Researcher: The target is a BrnT family toxin from Pseudomonadota: MDIHFQHRGTTFVWNDAKASGNLNKHGVSFEEAVTVFDDPMLVVQDASRNDQTRDAVIGFDLHTRLLFVVYVEIQDDGLRIISARRATRKEEAIYAQ

The starting design is an 82-residue minibinder: METEEELREKLIEAFDELEQYFEEYGIEKHAKIVRELKKLAKESSLEELKEAFRKAAKGVEDPLKDYLKIIARRIEKFLEKR

Here is the predicted structure of the unmutated complex.
Amino acid sequence: MDIHFQHRGTTFVWNDAKASGNLNKHGVSFEEAVTVFDDPMLVVQDASRNDQTRDAVIGFDLHTRLLFVVYVEIQDDGLRIISARRATRKEEAIYAQ
Amino acid sequence: METEEELREKLIEAFDELEQYFEEYGIEKHAKIVRELKKLAKESSLEELKEAFRKAAKGVEDPLKDYLKIIARRIEKFLEKR
Repeated sequence: MDIHFQHRGTTFVWNDAKASGNLNKHGVSFEEAVTVFDDPMLVVQDASRNDQTRDAVIGFDLHTRLLFVVYVEIQDDGLRIISARRATRKEEAIYAQ
Repeated sequence: METEEELREKLIEAFDELEQYFEEYGIEKHAKIVRELKKLAKESSLEELKEAFRKAAKGVEDPLKDYLKIIARRIEKFLEKR
């Protein structure tokens, strides 16, 4: 089931089962993950794989955790959240660069 | 290329949000630290601010510890590129 979540004027969309799986695997809820988009120093990376266009954001969430959040832009300026996890040390270096 | 003024504005904005969060959830120690660093972001050089972040990180635990260290590194990289 798709969840539609409004945060600061942006619509975020995700699959409920994937959100639950992500929380179990990574300890990050998608409700928390969307707060990364409030980080004024966020860094966007291309995360596309073959024929799937994806972006990733590296940024701090509201709990001051540095996250790596994979998303896809959808129609009407919405964002579909695919996955969220703590950033690696390499991704941290990208953020600080 | 990001300017010093742009970086400073971003830091102040980030700290405004963190301050509100820590106050809302009653995390007084963290709110106090962020409030002091926000004041320094408005009043001090970036070099002084970088060192203040590193000093503050020594007195807290993760995840705020890592946050402060990463931001100090961000400021350091900015200063190296000038």

How does it sit?

Modeller: Every structure and binding change here is computed, not measured. On binder helix 1, Lys10, Leu11, Glu13 and Ala14 cover the target's Pro40–Met41 loop, Glu17 pairs with target Arg8, and Tyr21 meets target Leu62 and His63. On helix 4, Tyr67 and Ile70 share target Phe60, while Arg73 and Arg74 rest against the target's last helix.

Researcher: How would you classify the effect of Phe22→Ile with Ile70→Asn on affinity?

Modeller: Strongly detrimental, by prediction. Binder Phe22 only grazes target Thr64, whereas Ile70 lies against target Phe60, Glu92 and Tyr95. Polar asparagine probably suits that largely aromatic patch badly, but this candidate has no reliable placement, and neither change is isolated. The starting design remains our reference, the best so far.

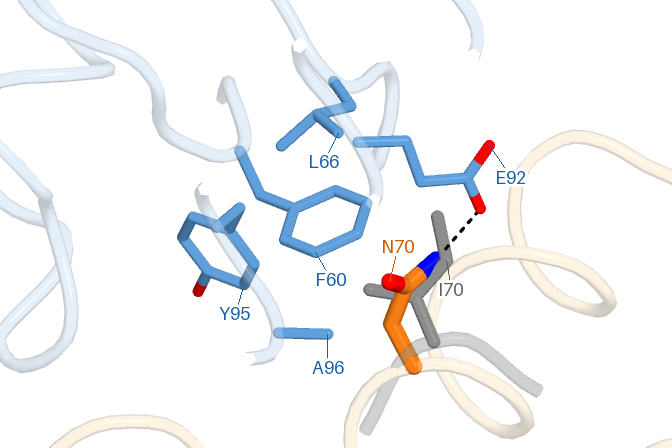
Ile70→Asn, with the old side chain gray, the new one orange, and target residues including Phe60 and Tyr95 blue. Dashes in these pictures mark polar contacts in a single prediction; the description keeps to bonds found in a majority of the models.

Researcher: Suppose Ala14→Ile and Arg73→Ile were present. Would this be a poorer binder?

Modeller: Yes, a far poorer one is predicted, with no dependable docking. Binder Ala14 sits against target Pro40, where a branched side chain may not fit. Removing Arg73 also gives up a salt bridge to target Glu92. Either could contribute.

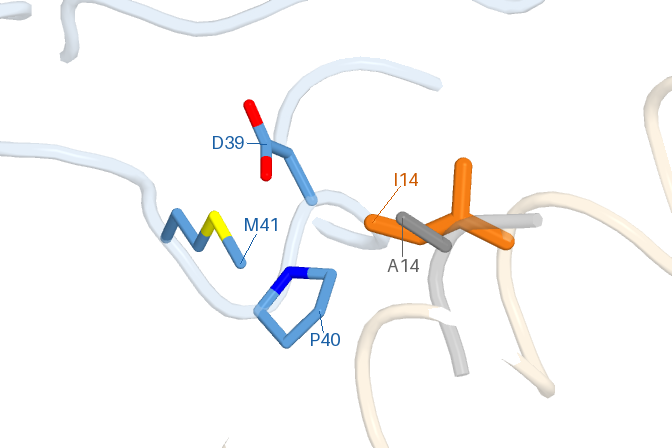
Ala14→Ile beside target Asp39, Pro40 and Met41.

Researcher: After Arg82→Gln, does the design bind more or less avidly?

Modeller: More avidly, the prediction suggests, so this becomes the reference. Neither side chain at the binder's tip keeps hold of the target. Elsewhere, binder Arg74 gains a hydrogen bond to the backbone of target Tyr95, though the contacts don't explain how that follows.

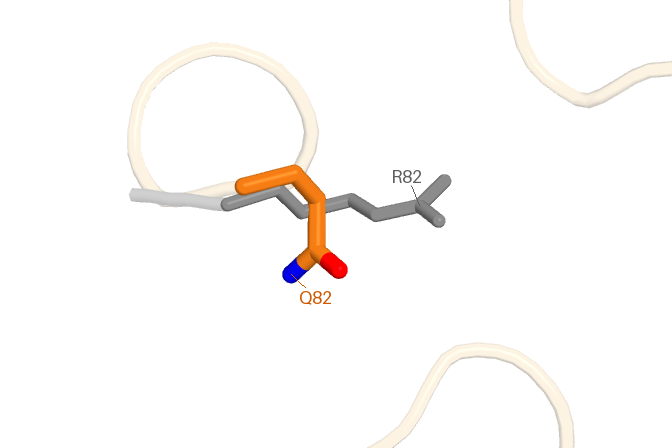
Arg82→Gln, with no target residue near enough to draw.

Researcher: Is Tyr25→Arg with Arg74→Lys enhancing, neutral or detrimental?

Modeller: Enhancing, as modelled, and both carry forward. Binder position 25, on helix 1, has no lasting target contact before or after. Lys74 keeps arginine's packing against target Met41 and Ala96 and its bond to the Tyr95 backbone, but lacks its bond to the Met41 backbone. These contacts leave the gain unexplained.

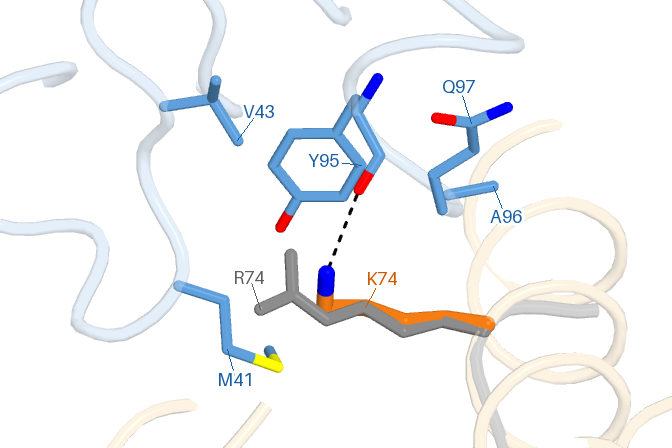
Arg74→Lys among target residues including Met41, Tyr95 and Ala96.

Researcher: Would Lys10→Phe, Tyr21→Leu and Lys77→Met make a poorer binder?

Modeller: Yes, a much poorer one, by prediction. In the reference, Lys10 lies over target Pro40 and Met41, Tyr21 hydrogen-bonds to target His63, and Lys77 touches target Gln97. Hydrophobic replacements may suit these loop contacts less well, but the candidate's placement is too uncertain to tell which matters.

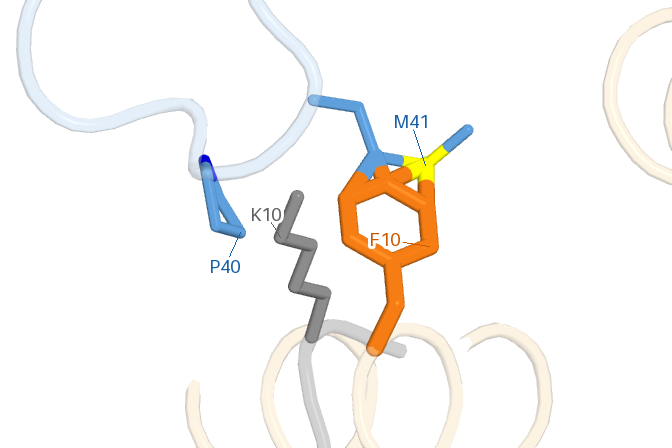
Lys10→Phe next to target Pro40 and Met41.

Researcher: With Ala14→Val, Tyr67→Phe and Ile70→Arg, is binding more or less avid?

Modeller: Far less avid in the calculation, and no convincing arrangement emerges. The binder adds bulk where it meets target Pro40, drops a hydroxyl from the ring against target Phe60 and Thr64, and puts a charge where Ile70 packs. Burying that charge is a plausible cost, though the changes aren't separated.

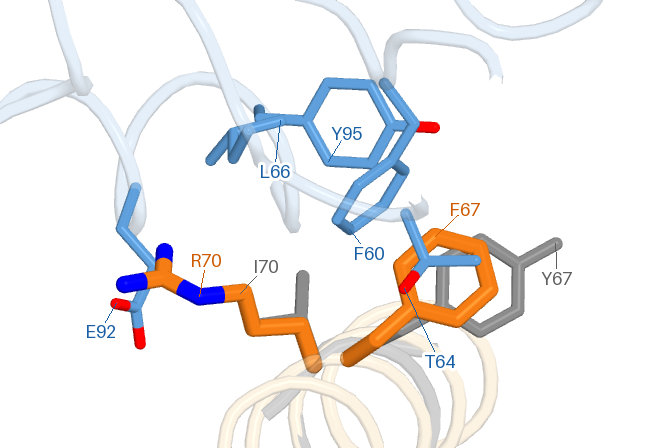
Ile70→Arg and Tyr67→Phe laid onto the earlier design's pose, near target Phe60, Thr64 and Tyr95.

Researcher: How would you classify Arg73→Tyr alone?

Modeller: Neutral for predicted affinity, so the reference stands. In this reference, Arg73 simply rests on target Ala96, and tyrosine does likewise; a ring can apparently stand in for arginine's hydrocarbon stem. Binder Ile70 also picks up target Leu66, without evident benefit.

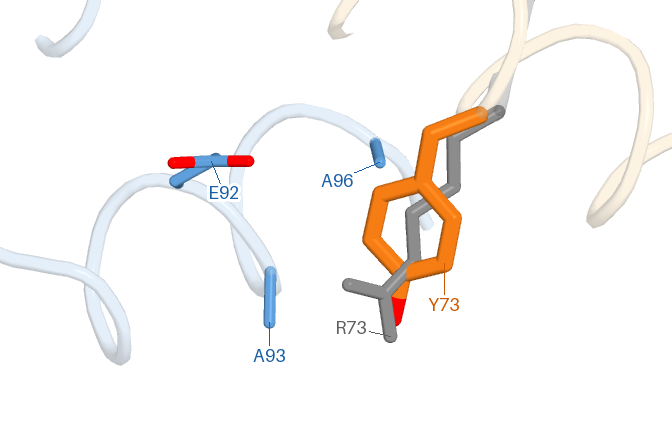
Arg73→Tyr facing target Glu92, Ala93 and Ala96.

Researcher: Suppose Leu11→Val, Ile70→Tyr and Ile71→Val were present. Would binding suffer?

Modeller: Yes, severely, as computed. Binder Leu11 touches target Met41 and Ile71 only brushes it, so shorter valines might fall out of reach. Tyrosine might crowd Ile70's place against target Phe60 and Tyr95. Without a trustworthy bound structure, both ideas remain inferences.

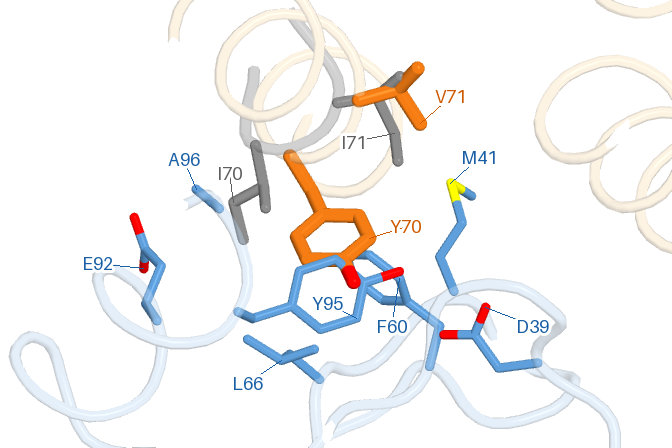
Ile70→Tyr and Ile71→Val laid onto the earlier design's pose, near target Met41, Phe60 and Tyr95.

Researcher: After Glu17→Gln, does it bind more or less avidly?

Modeller: More avidly, it seems from the prediction. Binder Glu17 forms a salt bridge with target Arg8; glutamine instead leans on target Asp38 and hydrogen-bonds to its backbone. An uncharged amide can donate that bond and may sit more comfortably beside an acid. Although binder Tyr21 loses its packing against target His63, this is the new reference.

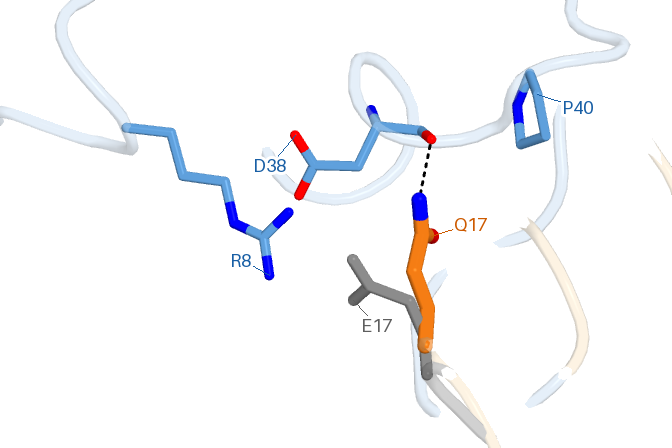
Glu17→Gln near target Arg8, Asp38 and Pro40.

Researcher: Is Arg73→Lys enhancing, neutral or detrimental?

Modeller: Neutral, as modelled, so arginine stays. In the present reference it bridges to target Glu92 and touches Ala93 and Ala96. Lysine keeps only the Ala96 contact, which suggests the salt bridge is dispensable.

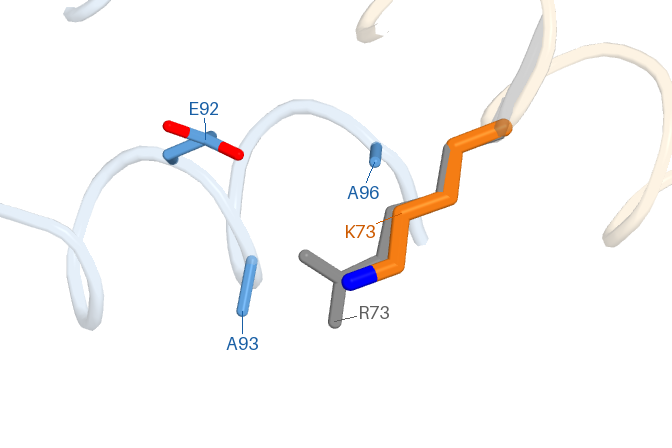
Arg73→Lys alongside target Glu92, Ala93 and Ala96.

Researcher: Suppose it were Arg73→Pro. Would that be a poorer binder?

Modeller: Yes, a far poorer one is expected. Proline hardly reaches target Ala96. Further off, binder Leu64 loses its backbone hydrogen bond to target Thr64, while binder Pro63 settles against that residue. Since lysine and tyrosine are tolerated, the likely trouble is proline distorting helix 4.

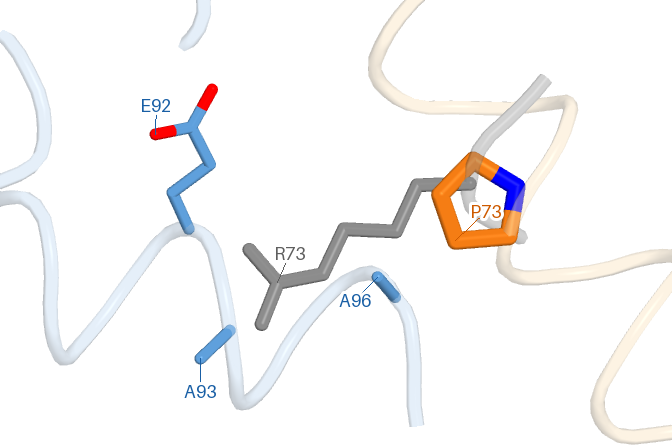
Arg73→Pro opposite target Glu92, Ala93 and Ala96.

Researcher: After Gln17→Asn, Leu64→Ser and Lys77→Ile, is binding more or less avid?

Modeller: Much less avid, by prediction. The shorter Asn17 keeps the bond to target Asp38's backbone but loses the packing. Ser64 retains the backbone bond to target Thr64, and Ile77 sits more firmly on target Ala96 and Gln97, while binder Arg73 lets go of Glu92 and Ala96. No single change can be blamed.

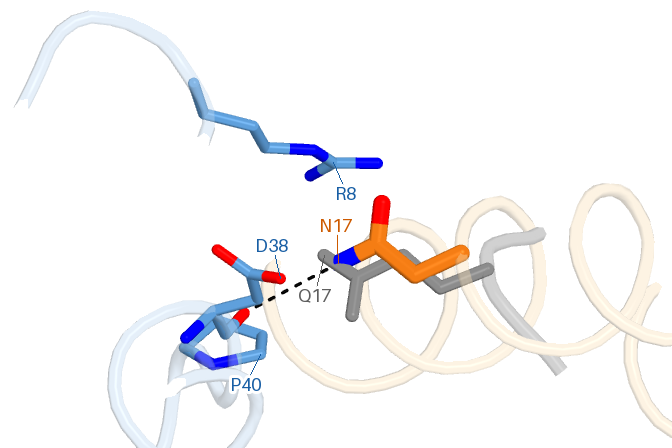
Gln17→Asn beside target Arg8, Asp38 and Pro40.

Researcher: How would you classify Tyr67→Phe by itself?

Modeller: Neutral for computed affinity, and the reference keeps tyrosine. Either ring covers target Phe60 and Thr64, so the hydroxyl seems unnecessary. That points toward Val14, Arg70 or both in the earlier candidate containing this change.

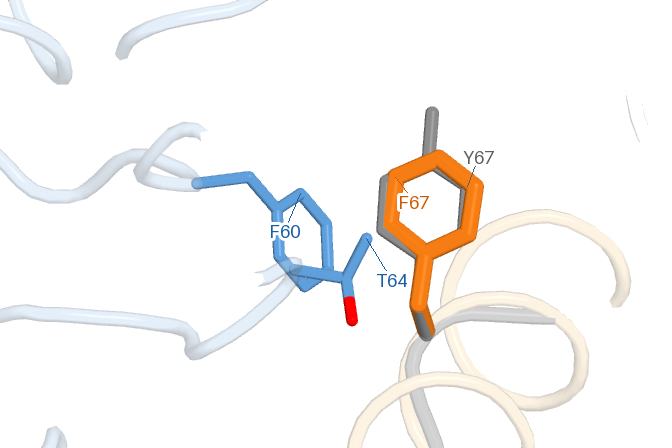
Tyr67→Phe against target Phe60 and Thr64.

Researcher: Would Gln17→Tyr, Tyr67→Phe and Arg73→Ile together give a poorer binder?

Modeller: Yes, a far poorer one, as modelled. Binder position 17 trades its hold on target Asp38 for contact with Leu62. Ile73 keeps only target Ala96, and Phe67 packs as tyrosine does. With Phe67 neutral alone, suspicion falls on the lost hydrogen bond at 17 or on isoleucine's branching in the helix.

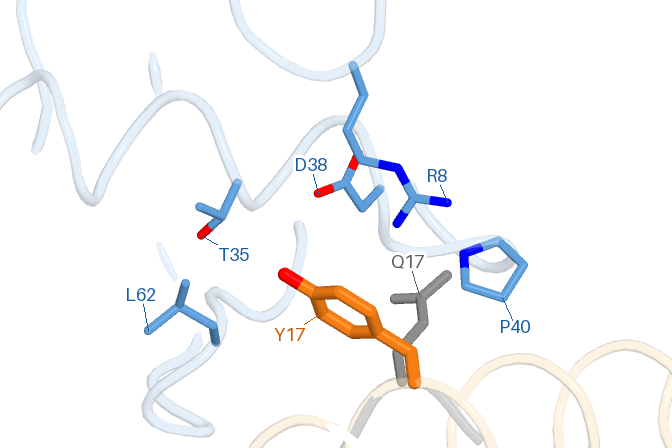
Gln17→Tyr among target residues including Arg8, Asp38 and Leu62.

Researcher: After Tyr21→Val, Leu64→Phe and Lys74→Arg, does it bind more or less avidly?

Modeller: More avidly, the calculation suggests, and all three enter the reference. Val21 still touches target Leu62 but gives up the bond to His63. Binder Arg25 now lies against target His63 and hydrogen-bonds to it and to the Leu62 backbone, perhaps using room the tyrosine vacates. Phe64 adds packing on target Thr64 to the existing backbone bond, and Arg74 restores the bond to target Met41's backbone. The credit can't be divided.

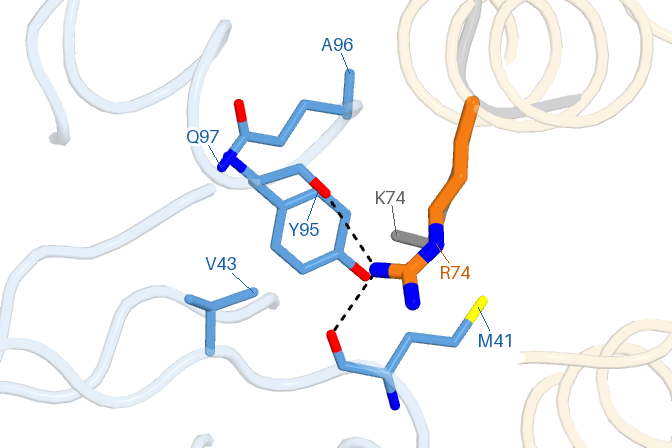
Lys74→Arg with target residues including Met41, Tyr95 and Ala96.

Researcher: Are Leu7→Trp, Tyr67→Trp and Arg73→Phe together enhancing, neutral or detrimental?

Modeller: Strongly detrimental, by prediction. Binder Trp7 presses on target Met41, which leucine only skims, and Trp67 still covers target Phe60 and Thr64. Phe73 keeps target Ala96 but loses Glu92 and Ala93. Lysine sheds those same contacts harmlessly, so the contacts explain little; the larger rings may fit awkwardly.

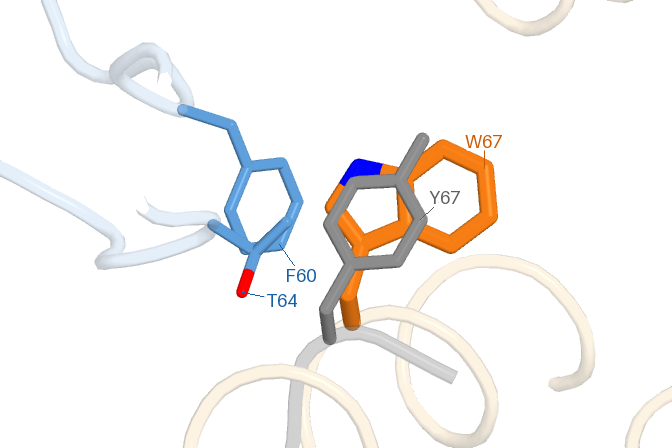
Tyr67→Trp next to target Phe60 and Thr64.

Researcher: Which design comes out best overall?

Modeller: The one carrying Glu17→Gln, Tyr21→Val, Tyr25→Arg, Leu64→Phe and Arg82→Gln, with position 74 back to arginine. It is predicted to bind far better than the start, through a confidently modelled interface. Its sequence is: METEEELREKLIEAFDQLEQVFEERGIEKHAKIVRELKKLAKESSLEELKEAFRKAAKGVEDPFKDYLKIIARRIEKFLEKQ

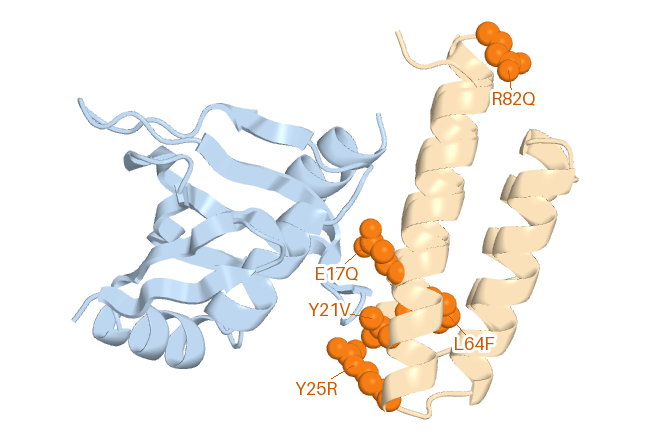
The whole final complex, with the target pale blue, the binder pale orange, and side chains that differ from the start as orange spheres.

Researcher: So what does this target want from a binder?

Modeller: The predictions favor a hydrophobic centre over target Phe60 and Thr64: isoleucine at binder position 70, tyrosine or phenylalanine at 67, and possibly phenylalanine at 64. Around it, they favor hydrogen-bond donors reaching the target's backbone: Gln17 to Asp38, Arg74 to Met41 and Tyr95, and Arg25 to Leu62, alongside a smaller Val21. Of those donors, only Gln17 has support from a change made alone. Position 73 accepts arginine, lysine or tyrosine, and glutamine is preferred at 82 for unclear reasons.

They argue against proline at 73. With less certainty, because the changes come in groups, they also disfavor polar or bulky replacements for Ile70, enlarging Ala14 beside target Pro40, swapping Gln17 for asparagine or tyrosine, and adding several large rings at once.